# Nanobody design against ribosomal protein bL25

The target was large ribosomal subunit protein bL25, from Pseudomonadota.

Target sequence: MSYELIAAKRVDLGTGASRRLRRAGKLPAVVYGAGKDAVSLELDHNTLYHAVKHADFHTSVLELVIDGQKEQVKVAAFQMHPYKQQVLHIDFARV

Starting nanobody, numbered sequentially along the chain: EVQLVESGGGVVQPGGSLRLSCVASRIILSMSVTAWYRQTPGNQRDWLATIATFGALDYADSVKGRFTVSRDNAKNTVYLQMNSLRPEDTALYYCRDHRYDYWGQGTLVTVSS

In silico complex, binder last:
């Protein structure tokens, strides 16, 4: 399968930003690697939650669209809530 | 609340070395993505290095080979070892946590003869 994920750079900072993000239906993410700056992101939670259920999502090169700019990435790490159907955060590594 | 505190800055001669520390409270750095930046007056912050959740390291070309990032999980501290320092490395150095989007207040490094 081919995966495209829409992300935006995060601008909300400080204490409580992650909680506000989750109440808006978003989840925190980060992209790093390939000798470039680490960038803090937000993505739609439900879109990502359904994508992570597919085994090939975790092994595929993904198209990450950040404010209209495409990057090729792979999943580097993610954390699920231990008993809620919730992705807590996800890391992407640039390929 | 989350706090990042940089330390270890100071005045050093060209060719010298310094080790900077970034100590965190209320978050665990081994479960986060931490990056080092520096800023000179009138310029934007420059990315230097990243240590990722599982310890993967990445460096800007300008410091590769001279700077090394490490993490001491027992002390909840990320380090920046700076070797072969040059006058152009003079800057205010910051650490940043990308999980909670928090910056430290910075530590000043001056490389001058």

Every structure and binding outcome here came from prediction, and nothing was measured.

1. Ala56Arg and His98Val together were a predicted gain and made the first working design. In CDR2, Arg56 reached target Tyr32, where alanine had made no steady contact. In CDR3, Val98 kept histidine's contacts with target Val30 and Ala38, a nonpolar patch that plausibly suits valine, and its backbone still bonded to Ser40. Either replacement could have been responsible.

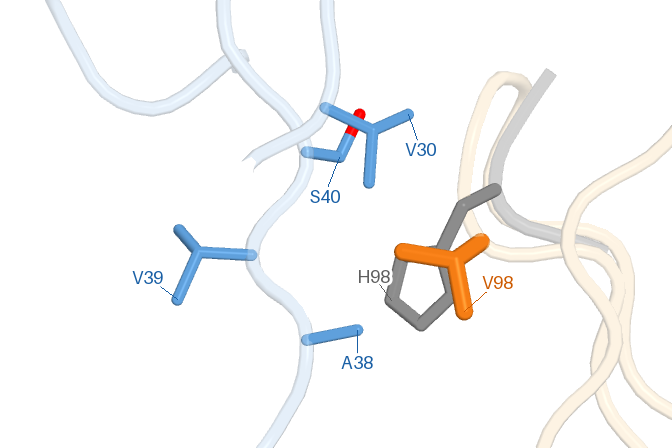
His98Val beside target Val30, Ala38 and Ser40, with the old side chain gray, the new one orange and target residues blue. Dashes in these pictures mark polar contacts in a single prediction; the text goes by what most predictions agree on, which may be fewer bonds.

2. The CDR2 pair Thr50Glu and Asp58Phe underperformed badly in silico, leaving no reliable model of the complex. Thr50 had only grazed target Ala38, but Asp58 had hydrogen-bonded to the backbone of the target's Gly33–Gly35 loop. A phenyl ring cannot make those bonds, which may explain the result.

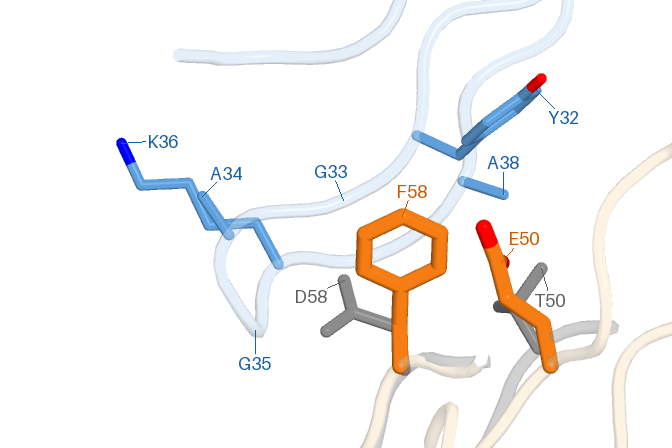
Asp58Phe and Thr50Glu by target Tyr32, Gly33, Ala34, Gly35 and Ala38.

3. Ala52Gly with Arg99Tyr outperformed the working design in silico, and both were kept. Arg99, in CDR3, had formed a salt bridge with target Asp91. Tyrosine spread across target Pro28, Ala29, Val30 and His89 while hydrogen-bonding to His89, Asp91 and the Ile90 backbone, so a ring with a polar tip seemed to suit these strands. In CDR2, Gly52 gave up most of alanine's contact with target Tyr32, which the binder's Thr50 now met.

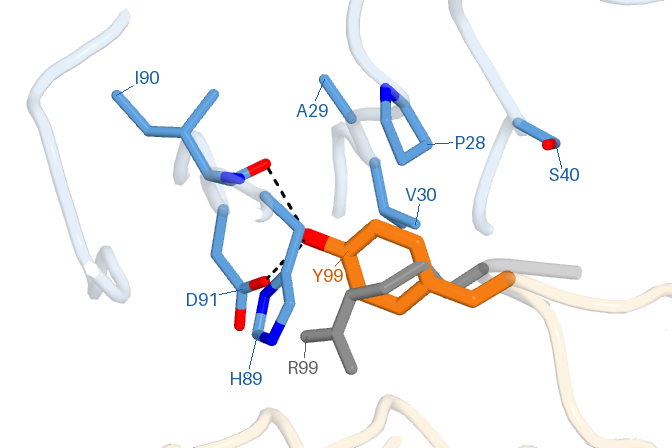
Arg99Tyr among target Pro28, Ala29, Val30, His89, Ile90 and Asp91.

4. Gly52Met plus Tyr100Gln brought a large predicted loss, and the binder could not be placed with confidence. Gly52 had lain just within reach of target Tyr32 and Asp91, perhaps leaving too little room for methionine. Tyr100, in CDR3, had rested against target Gly14 and Thr15, with a backbone bond to Gly14.

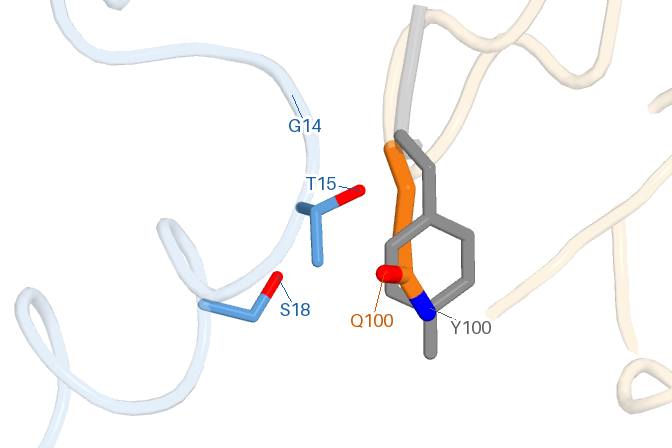
Tyr100Gln near target Gly14, Thr15 and Ser18.

5. Asp58Gln and Tyr59Arg, neighbors in CDR2, were predicted to be very harmful, and the binding mode became uncertain. Tyr59 had merely brushed target Gly35, whereas Asp58 had bonded to the backbone of Ala34 and Gly35. Glutamine can hydrogen-bond too, but is longer and uncharged, and may have fitted that loop poorly.

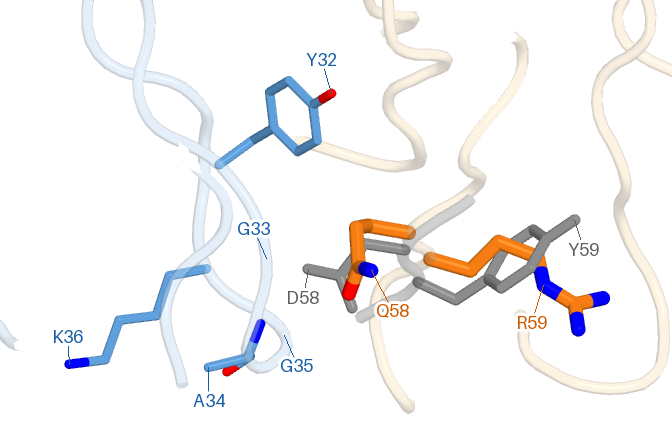
Asp58Gln and Tyr59Arg along the target loop from Gly33 to Lys36.

6. Combining Thr50Val, Asp58Met and Tyr102Gln gave a steep predicted loss, with no dependable complex. Thr50 had touched target Tyr32, Asp58 had held the Ala34–Gly35 backbone, and Tyr102 in CDR3 had covered Gly14 and bonded to Thr15. Methionine could not replace aspartate's bonds, but all three sites were potential causes.

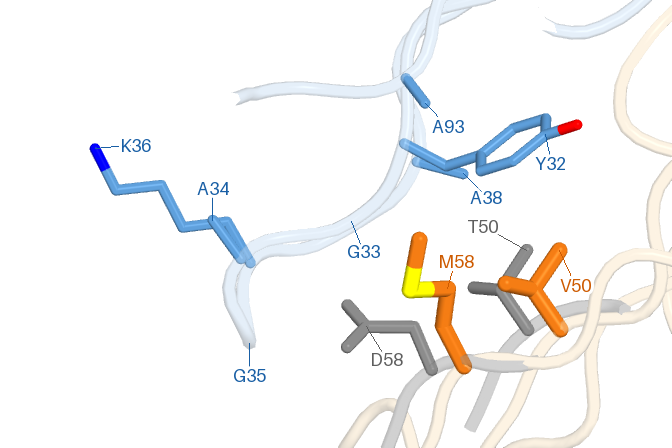
Asp58Met and Thr50Val near target Tyr32, Gly33, Ala34 and Gly35.

7. With Gly52Tyr and Phe54Trp, the mutant severely underperformed in silico and found no convincing position on the target. Both replacements added bulk to CDR2, where Gly52 had sat near target Tyr32 and Asp91, and Phe54 against Ala77. Crowding was a plausible cause.

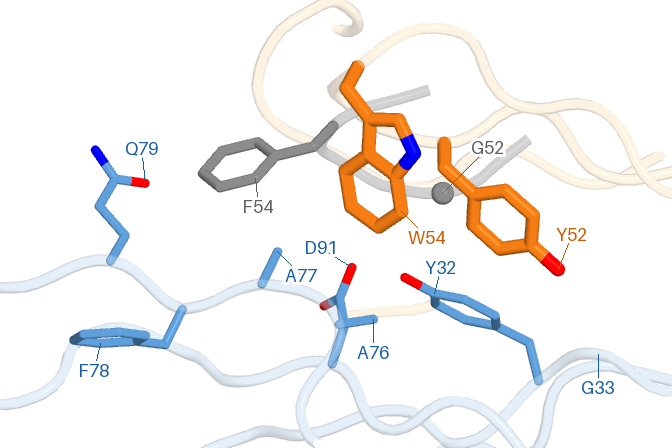
Phe54Trp and Gly52Tyr near target Tyr32, Ala77, Gln79 and Asp91.

8. Phe54Leu and Asp101Gly were predicted to be helpful and joined the working design. Leucine preserved the contact with target Ala77, suggesting that this small nonpolar spot needed no ring. In CDR3, Asp101 had lost its salt bridge to target Arg10 in the first mutant and now lay against Leu13, which glycine scarcely reached. Removing a charge from beside leucine may have helped, though the contacts offered no clear explanation.

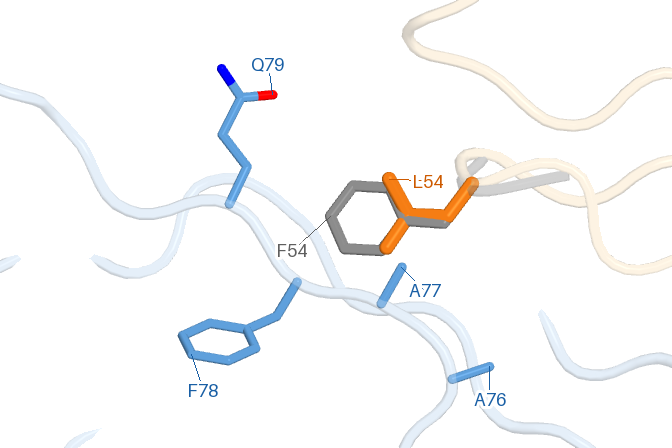
Phe54Leu beside target Ala76, Ala77, Phe78 and Gln79.

9. A large predicted loss followed Gly52Thr and Tyr100Phe. Phe100 kept the backbone bond to target Gly14 and traded contact with Ser18 for Gly14 and Thr15. Thr52 pressed against target Tyr32, but the binder's Thr50 lost that contact and its Thr53 lost its hydrogen bonds to target Asp91. Even a modest branched side chain at 52 may have displaced its neighbors.

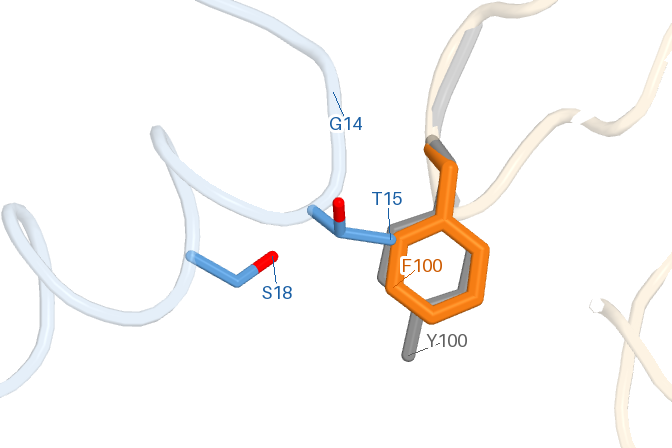
Tyr100Phe by target Gly14, Thr15 and Ser18.

10. Ile28Asn, Leu57Thr and Tyr100Asp yielded a predicted gain, and all were carried forward. Positions 28 in CDR1 and 57 in CDR2 had no steady target contact before or after. Asp100 retained the backbone bond to target Gly14, added a salt bridge to Arg10, and hydrogen-bonded to the helix residue Ser18, which tyrosine had only leaned on. That polar match was the visible candidate for the gain, but it was not tested alone.

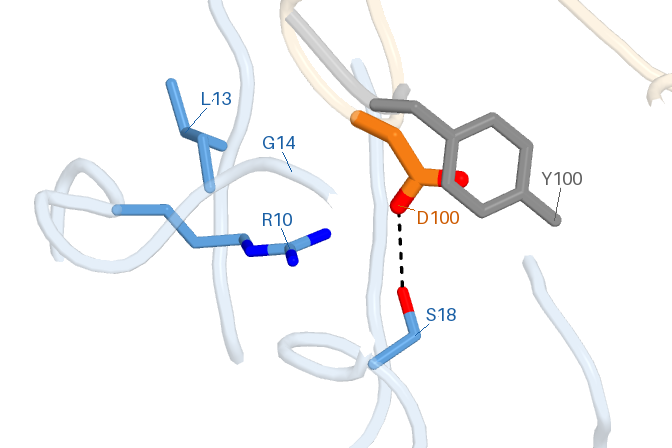
Tyr100Asp among target Arg10, Leu13, Gly14 and Ser18.

11. Arg56Leu with Asp100Asn was predicted to be harmless, with no clear advantage, so the working design stayed. Leu56 still touched target Tyr32 but no longer Ala93. Asn100 kept only the backbone bond to target Gly14, suggesting that aspartate's links to Arg10 and Ser18 were dispensable.

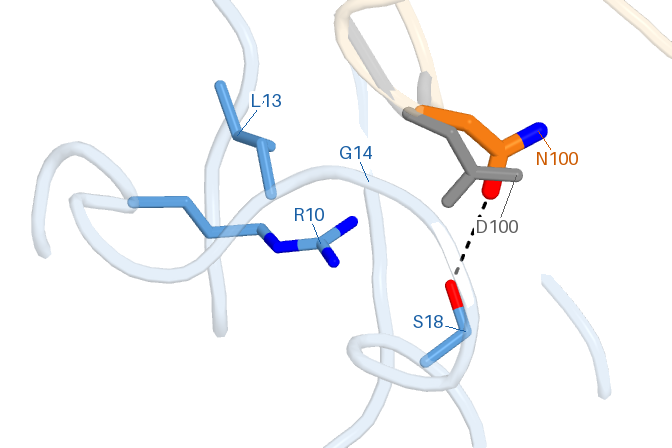
Asp100Asn near target Arg10, Gly14 and Ser18.

12. Val33Tyr and Asp100His underperformed heavily in silico, and no trustworthy complex emerged. Val33, in CDR1, had nestled against target Val30 and Tyr32, where a ring may not have fitted. Histidine also removed the negative charge facing target Arg10, but the previous mutant had tolerated that, making position 33 the stronger suspect.

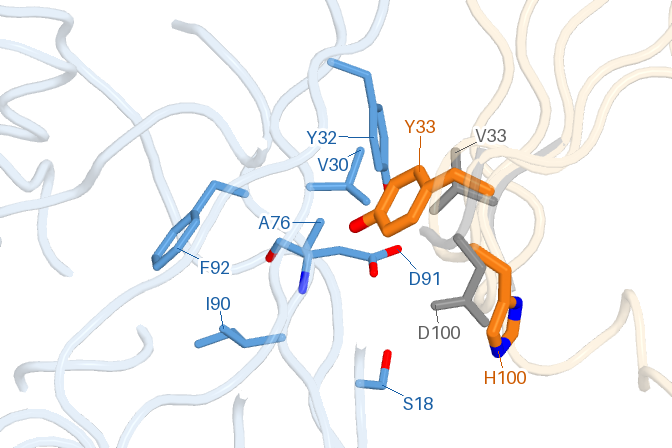
Val33Tyr and Asp100His laid onto the earlier design's pose, near target Ser18, Val30, Tyr32 and Asp91.

13. The pairing of Val33Phe and Gly52Gln was predicted to be strongly harmful, leaving the binder's placement unresolved. Val33 had touched target Tyr32 and Gly52 had skimmed it, so both replacements probably crowded the same stretch of strand.

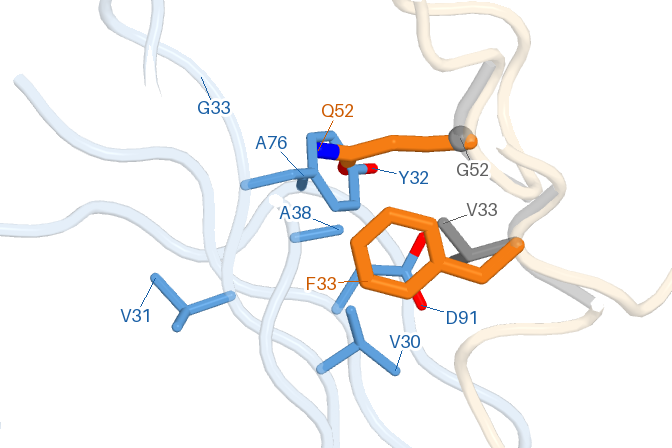
Val33Phe and Gly52Gln laid onto the earlier design's pose, by target Val30, Tyr32 and Asp91.

14. Asp100Gly plus Tyr102His produced no clear predicted gain or loss and was not adopted. Gly100 lost the links to target Arg10 and Ser18 but kept the backbone bond to Gly14. His102 stayed against Gly14 without tyrosine's bonds to Thr15, and the binder's Tyr99 lost bonds to target Ser40 and His89. These polar contacts apparently mattered less than their appearance suggested.

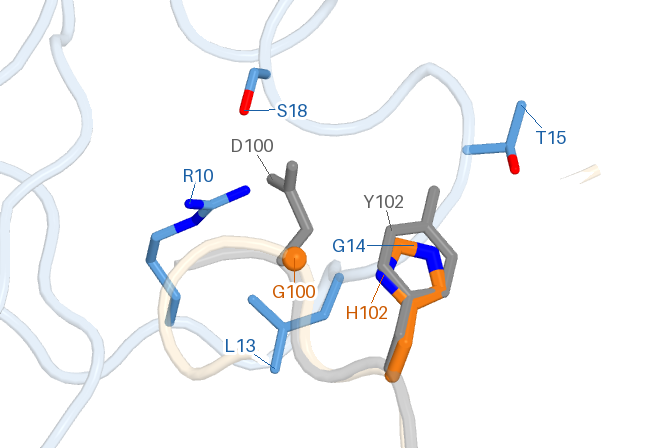
Asp100Gly and Tyr102His near target Arg10, Gly14, Thr15 and Ser18.

15. For Asp58Leu with Val98Leu, the predicted loss was large, and the modelled complex was unreliable. Leucine at 58 could not bond to the target's Ala34–Gly35 backbone as aspartate had. At 98, it might have overfilled valine's place beside target Val30 and Ala38, although the larger histidine had sat there originally.

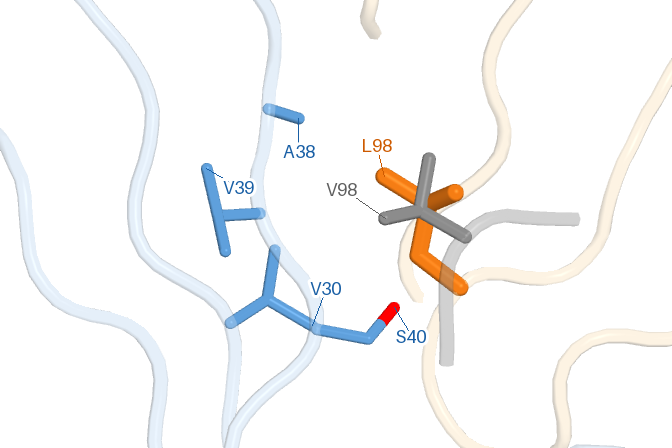
Val98Leu by target Val30, Ala38, Val39 and Ser40.

16. Thr53Asp and Asp100Gly underperformed the working design in silico. Thr53, in CDR2, had bonded to target Asp91 through both side chain and backbone. Asp53 kept the backbone bond and reached target Ala77 and Gln79, but put a negative charge beside Asp91. Since Gly100, again lacking the Arg10 and Ser18 links, had been tolerated in mutant 14, repulsion at 53 was the likelier cause.

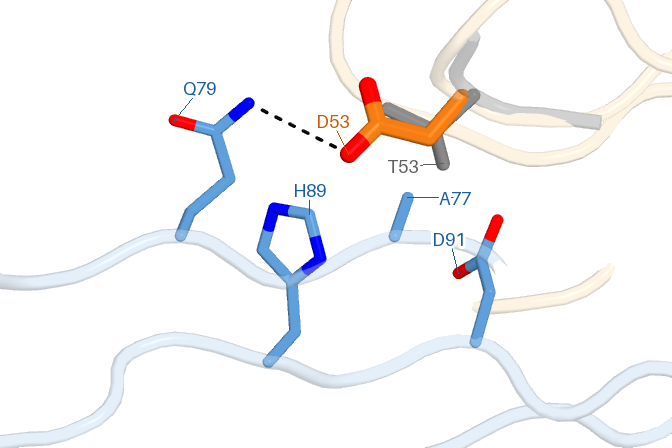
Thr53Asp among target Ala77, Gln79, His89 and Asp91.

17. Leu54Met together with Asp58Leu was predicted to be very harmful. Met54 touched target Ala77 just as leucine had. Leu58 lay against target Tyr32 and Gly33 but lost the bonds to the Ala34–Gly35 backbone, and the binder's Arg56 came away from target Tyr32 and Ala93. Nonpolar contact at 58 seemed a poor substitute for aspartate's hydrogen bonds.

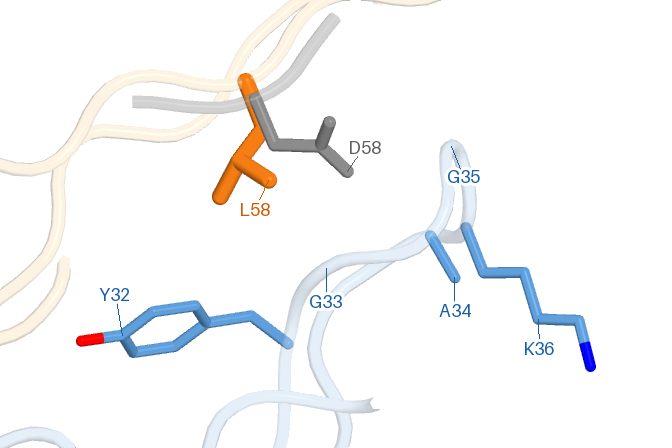
Asp58Leu beside target Tyr32, Gly33, Ala34 and Gly35.

18. The mutant carrying Val33Leu, Tyr99Met and Asp100Gln underperformed by a wide margin in silico. Leu33 kept valine's contacts with target Val30 and Tyr32, while Gln100 lost only the Arg10 salt bridge. Met99 still met target Val30 and His89 but lost Pro28, Ala29 and all of tyrosine's side-chain hydrogen bonds, the most conspicuous change. The binder's Thr53 also lost its backbone bond to target Asp91.

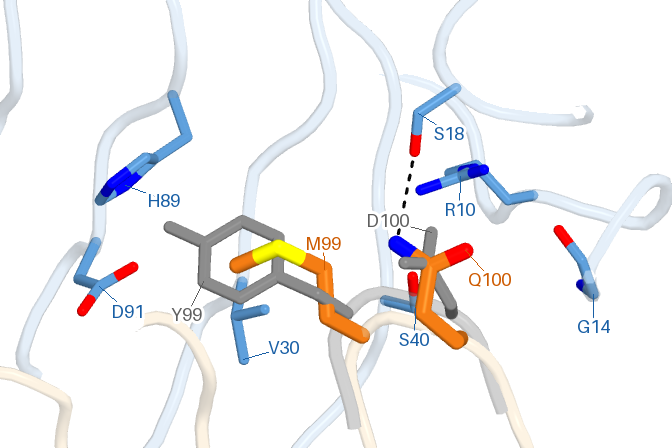
Tyr99Met and Asp100Gln near target Arg10, Ser18, Val30, His89 and Asp91.

19. Arg96Leu, Tyr99Ser and Asp100Ser, all in CDR3, amounted to a major predicted loss. Leu96 gave up arginine's faint contact with target Leu13 and Ala38, and Ser100 kept only the backbone bond to Gly14. Ser99 retained just a backbone bond to target Arg10, vacating the strand surface that tyrosine had covered. That gap probably mattered most.

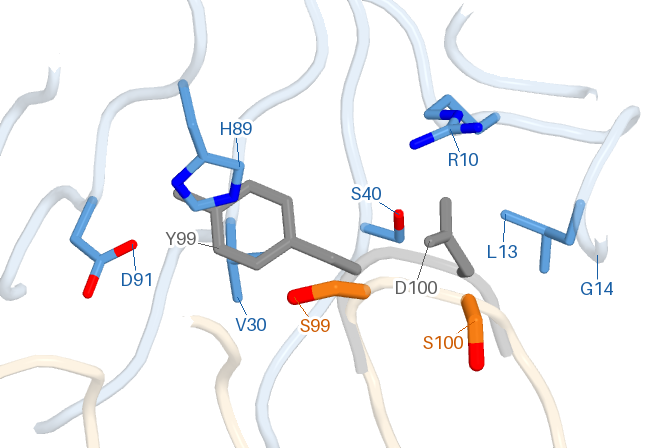
Tyr99Ser and Asp100Ser near target Arg10, Gly14, Val30, His89 and Asp91.

The best design overall was mutant 10, which accumulated the replacements of mutants 1, 3, 8 and 10. It far outperformed the starting nanobody in silico, with a confidently predicted interface.

Final sequence: EVQLVESGGGVVQPGGSLRLSCVASRINLSMSVTAWYRQTPGNQRDWLATIGTLGRTDYADSVKGRFTVSRDNAKNTVYLQMNSLRPEDTALYYCRDVYDGYWGQGTLVTVSS

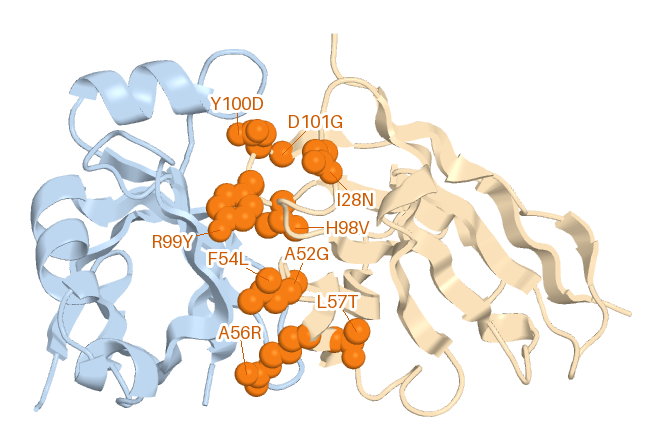
The final complex, with the target pale blue, the binder pale orange and side chains that differ from the start as orange spheres.

On this target, the predictions favored tyrosine at binder position 99, with its ring across target Pro28–Val30 and His89 and its hydroxyl toward Asp91. They also favored aspartate at 58, bonding to the target's Ala34–Gly35 backbone. Every mutant that replaced Asp58 or Tyr99 was a large predicted loss, though each carried other changes. The unvaried framework residues Tyr37 and Trp47 covered the adjoining target stretch, Gly35–Asp37.

Around target Val30 and Tyr32, the predictions preferred compact binder residues: valine at 33 and 98, threonine at 50 and glycine at 52. Neutral Thr53 suited target Asp91, and Leu54 sufficed against Ala77. Position 56 accepted arginine or leucine against target Tyr32. Position 100 kept its backbone bond to target Gly14 with aspartate, asparagine or glycine, and the Arg10 salt bridge appeared optional, as did the bonds from binder Tyr102 to target Thr15.

The changes to avoid, by these predictions, were added bulk at 33 or 52, a negative charge at 53, and the loss of Asp58 or Tyr99.